Scientist: The surface our binder covers on its target, a RidA family protein, consists mainly of a helix with exposed nonpolar side chains and a neighboring stretch of helix and loop near the N-terminus.

The target sequence is: MNKQHSTGIAEHVGRYADAVEAPAGSRWLYTAGTPGMRADGTLPSDITGQTELAWSNIMTALDKAGMTAADIVKMTHYLVNPADLAACVAVRSRVLGELRPASMLMVVAALPRPDFLVEVEVVAARAAT

The starting design, a 72-residue minibinder, is: NERRREVARMIRDAGELVNEEKDYEAAFIVLEHILKMAEEPEELRALAEAMKNSPAAELAFRKIGEKAEEIQ

Colleague: Every structure and binding outcome here is a computer prediction, not a measurement. Each variant is compared with the working design, meaning the best so far.

Scientist: Is predicted binding better after changing the binder's Val30 to Lys, or not?

Colleague: It's predicted to be far worse. Val30, in helix 2, rests against the target's Leu85, and the lysine variant has no reliable placement. A charge probably suits that nonpolar contact poorly.

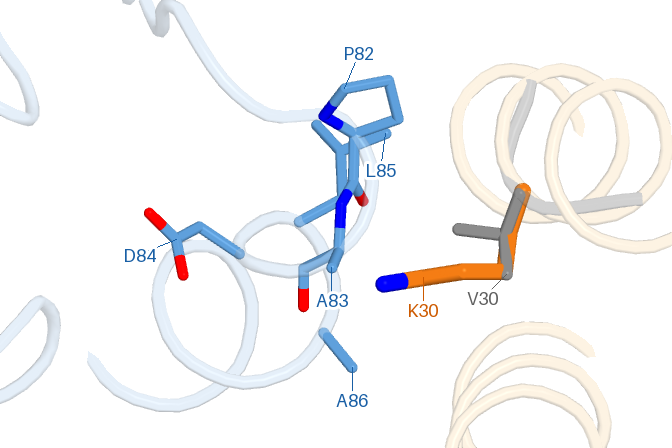
Val30 to Lys, overlaid on the earlier design's pose, with the old side chain gray, the new one orange and target residues Pro82 through Ala86 blue. Only one of the repeated predictions is pictured each time, with dashes for its possible hydrogen bonds; a bond that most other predictions lack is treated as absent in the text.

Scientist: Does the Ala26 to Leu variant lose affinity?

Colleague: Yes, a great deal of predicted affinity is lost. Ala26, in helix 2, only grazes the target's Leu85 and Val89. With leucine, no convincing complex forms, which suggests there is little spare room.

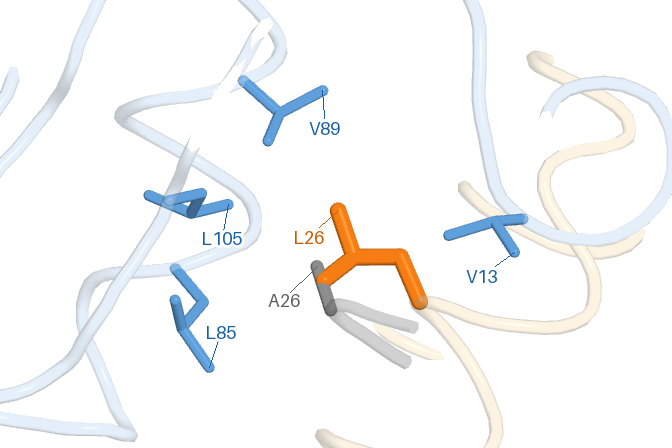
Ala26 to Leu, with target Val13, Leu85, Val89 and Leu105.

Scientist: Would Asp23 to Pro tighten or loosen the grip?

Colleague: Loosen it, the prediction says. This loop aspartate touches the target's Val89 and forms a salt bridge with its Arg92. Proline removes the charge and constrains the backbone, and either could explain why the binder's position becomes uncertain.

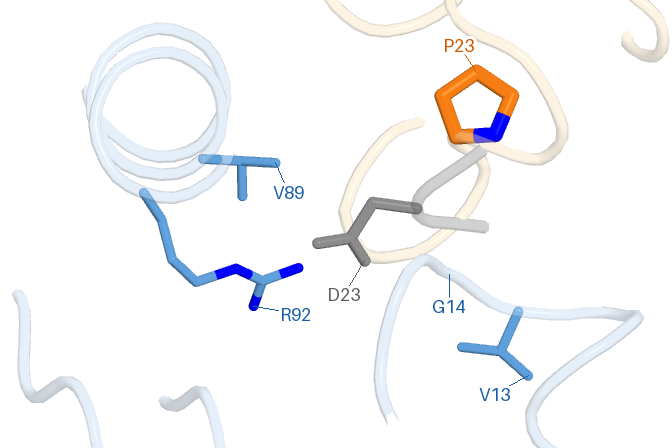
Asp23 to Pro, with target Val13, Gly14, Val89 and Arg92.

Scientist: Is binding lost with Glu21 to Gln?

Colleague: No, predicted binding is preserved. Either side chain, from helix 1, lies against the target's Val89 and hydrogen-bonds to its Ser93, which requires no charge. With nothing gained, Glu21 stays.

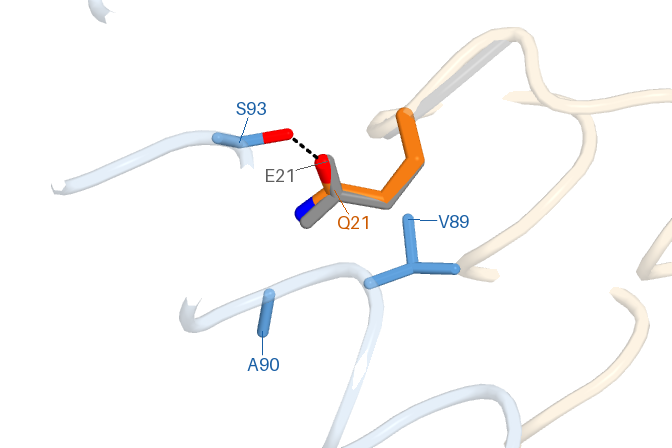
Glu21 to Gln, with target Val89, Ala90 and Ser93.

Scientist: True or false: with Tyr24 to Phe, the binder no longer binds as well as the working design.

Colleague: False; it's expected to bind about as well. This helix 2 residue keeps its packing and backbone hydrogen bond with the target's Val13, so the hydroxyl looks dispensable. Phenylalanine also meets target His12, while binder Ile29 loses touch with target Pro82. Tyr24 stays.

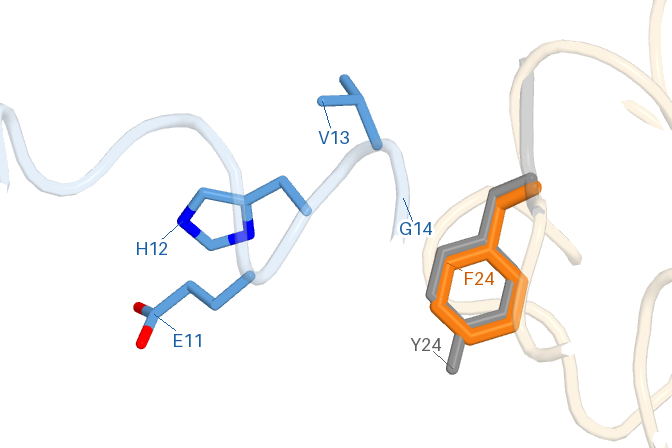
Tyr24 to Phe, with target residues Glu11 through Gly14.

Scientist: Is binding better after Leu17 to Phe, or not?

Colleague: It's much worse in the prediction. Leu17, in helix 1, sits against the target's Ala86 and Val89. The variant can't be placed with confidence, perhaps because the rigid ring is too bulky there.

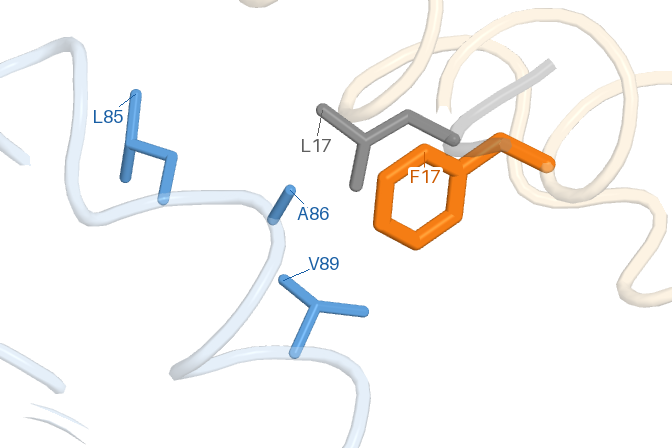
Leu17 to Phe, with target Leu85, Ala86 and Val89.

Scientist: Does the Glu25 to His variant lose affinity?

Colleague: No, computed affinity holds about level, so the working design stands. This helix 2 position keeps its packing and backbone hydrogen bond with the target's Val13. It loses a hydrogen bond to target Tyr16, apparently at little cost.

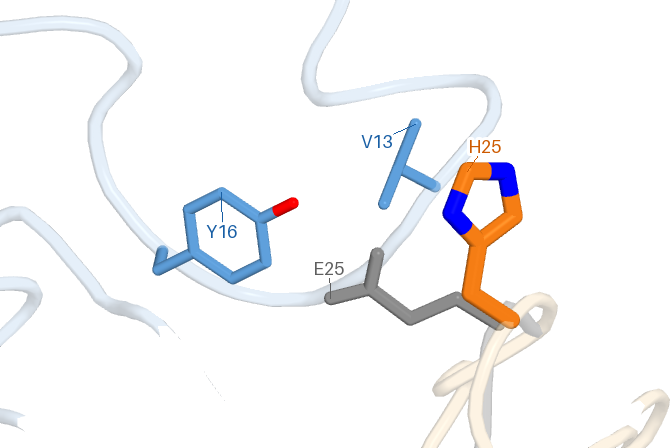
Glu25 to His, with target Val13 and Tyr16.

Scientist: Would Pro55 to Tyr tighten or loosen the grip?

Colleague: Loosen it sharply, as modelled. Pro55, in a loop, leans on the target's His12, and the variant has no dependable bound arrangement. The loop may need proline's stiffness, or tyrosine may not fit.

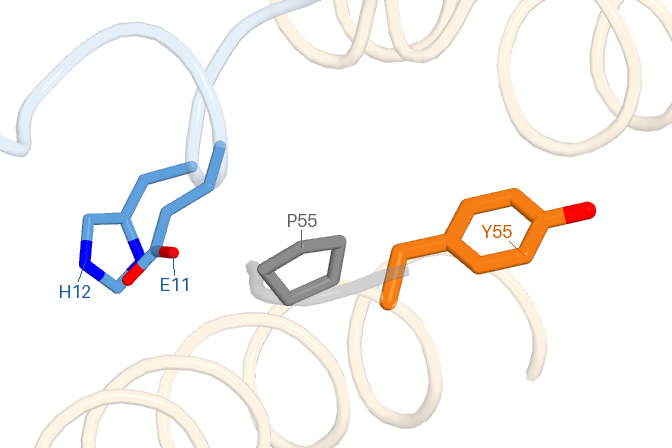
Pro55 to Tyr, overlaid on the earlier design's pose, with target Glu11 and His12.

Scientist: Is binding lost with Met10 to Leu?

Colleague: No, predicted binding improves. Met10, in helix 1, hardly reaches the target's Ala83, whereas leucine settles against it, though binder Ile29 loses contact with target Pro82. A less flexible nonpolar side chain may cover that alanine better. Leu10 joins the working design.

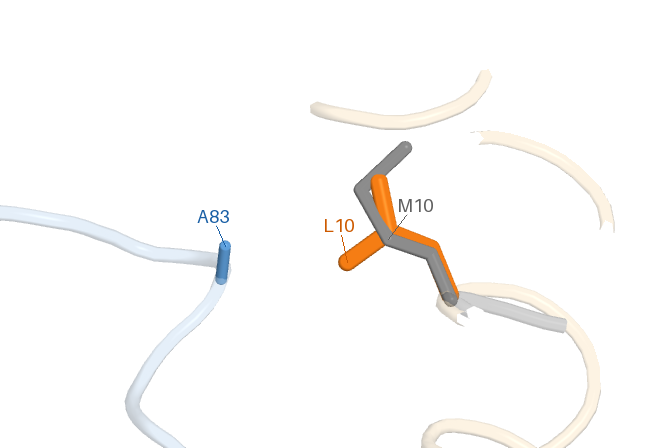
Met10 to Leu, with target Ala83.

Scientist: True or false: with Asp23 to Glu, the binder falls behind this working design.

Colleague: False; computed binding is about the same. The longer side chain keeps the contacts with target Val89 and Arg92, reaches target Gly14 and hydrogen-bonds to the backbone of target Arg15. But binder Lys22 stops touching that arginine, possibly offsetting the gain. The mutation isn't adopted from this variant.

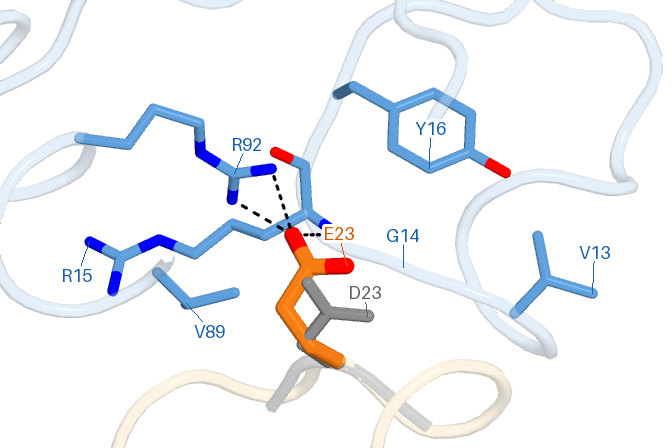
Asp23 to Glu, with target Gly14, Arg15, Val89 and Arg92.

Scientist: Is binding better after Ala26 to Ile, or not?

Colleague: It's worse, by the prediction. Isoleucine presses against the target's Leu85, Val89 and Leu105, and binder His33 reaches target Ala83, but binder Asp23 loses its contact with target Val89. As with leucine, the added bulk probably disturbs the fit, so more contact needn't help.

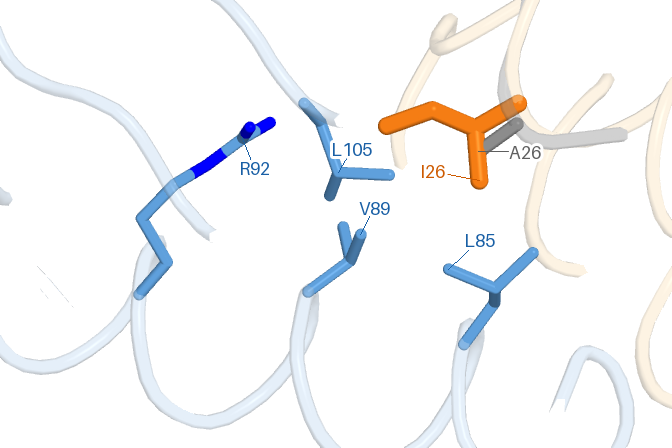
Ala26 to Ile, with target Leu85, Val89, Arg92 and Leu105.

Scientist: Does the Glu25 to Gly variant lose affinity?

Colleague: No, it gains predicted affinity and becomes the working design. Glycine gives up the packing with target Val13 and the hydrogen bond to target Tyr16, keeping only the backbone bond to that valine. The contacts don't explain the gain. Perhaps glycine lets the backbones pair more comfortably than glutamate or histidine does.

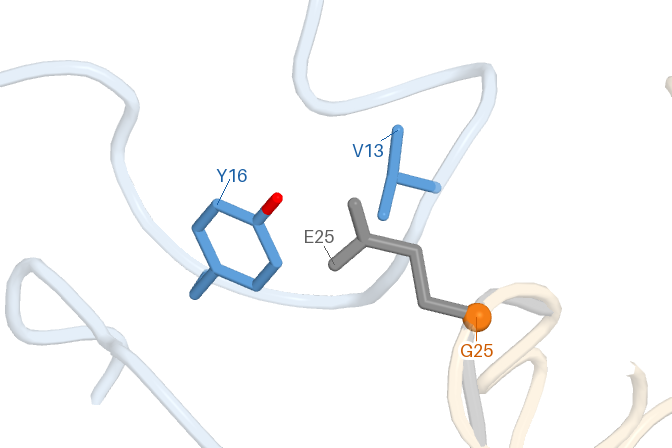
Glu25 to Gly, with target Val13 and Tyr16.

Scientist: With Gly25 in the binder, would Asp23 to Glu tighten or loosen the grip?

Colleague: Tighten it, the prediction says, and Glu23 is carried forward. It again keeps target Val89 and Arg92 while adding target Gly14 and the Arg15 backbone. This time binder Glu21 also forms a salt bridge with target Arg15. Only Gly25 distinguishes this from the earlier Glu23 variant, so removing a nearby acidic side chain may let the loop settle better.

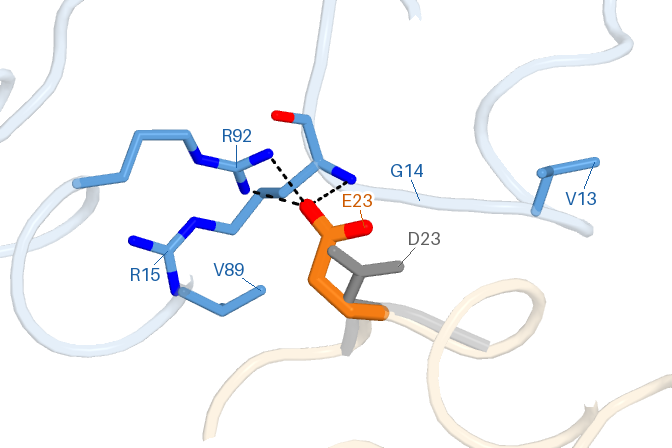
Asp23 to Glu, with target Val13, Gly14, Arg15, Val89 and Arg92.

Scientist: Is binding lost with Glu69 to Lys?

Colleague: No, it's expected to stay about the same. Neither residue, in helix 4, makes lasting contact with the target, which likely explains why reversing the charge matters little. Glu69 stays.

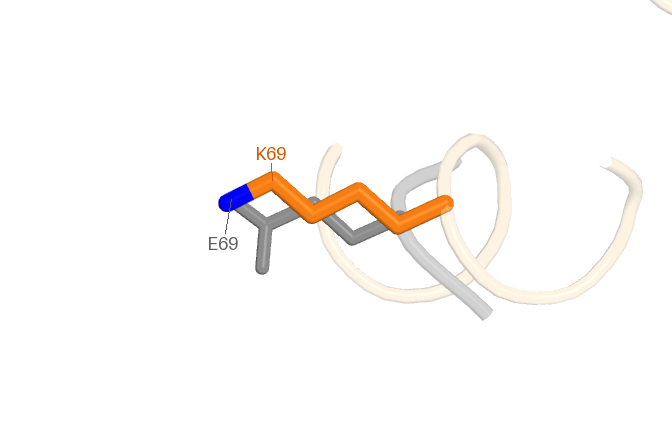
Glu69 to Lys, with no target residue close enough to draw.

Scientist: True or false: with Asn1 to Ser, the binder no longer binds as well.

Colleague: False; modelled binding is much the same. Neither residue at the binder's N-terminal tip engages the target consistently, and Asn1 remains.

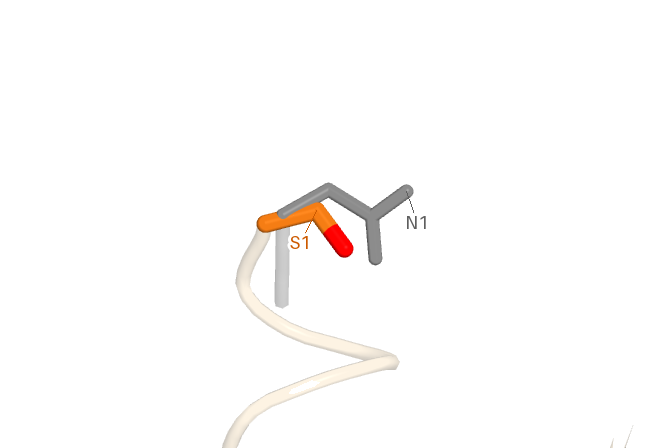
Asn1 to Ser, with no target residue near enough to show.

Scientist: Is binding better after His33 to Glu, or not?

Colleague: It's predicted to be worse, so His33 stays. Both residues touch the target's Pro82 from helix 2, so the contacts leave the cause open. A ring may suit proline's nonpolar face better than a carboxylate does.

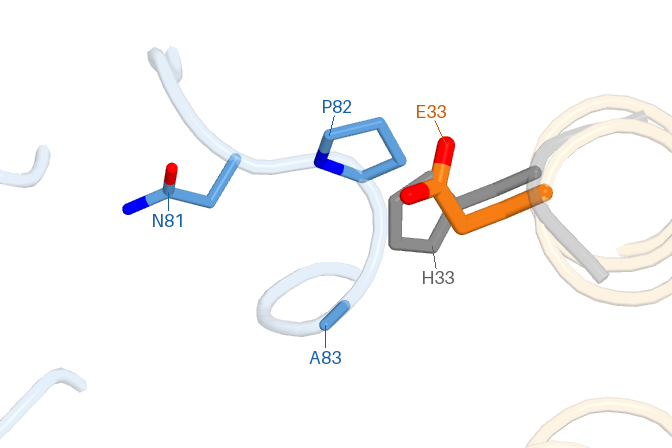
His33 to Glu, with target Asn81, Pro82 and Ala83.

Scientist: Which design comes out best overall?

Colleague: The one combining Met10 to Leu, Glu25 to Gly and Asp23 to Glu. It has a confidently modelled interface and is predicted to bind far better than the start.

Its sequence is: NERRREVARLIRDAGELVNEEKEYGAAFIVLEHILKMAEEPEELRALAEAMKNSPAAELAFRKIGEKAEEIQ

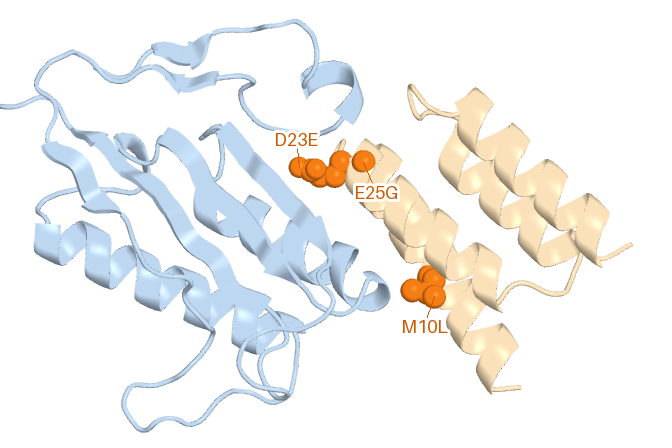
The whole final complex, with the target pale blue, the binder pale orange and side chains that differ from the start as orange spheres.

Scientist: So what does this target want from a binder?

Colleague: The predictions favor closely sized nonpolar side chains along the target's helix: binder Leu10 on target Ala83, binder Leu17 on target Ala86 and Val89, and binder Ile29 and Val30 on target Leu85, with a small alanine at binder position 26. They also favor keeping binder His33 against target Pro82, and binder Pro55 against target His12.

At the target's Val13, the favored design makes backbone hydrogen bonds from binder positions 24 and 25, with tyrosine or phenylalanine at the first and glycine at the second. Binder Glu21 and Glu23 pair with target Arg15 and Arg92 respectively, though glutamate outranks aspartate at position 23 only once Gly25 is present.

In the binder, the predictions argue against extra bulk at 17 and 26, lysine at 30, glutamate at 33, proline at 23 and tyrosine at 55.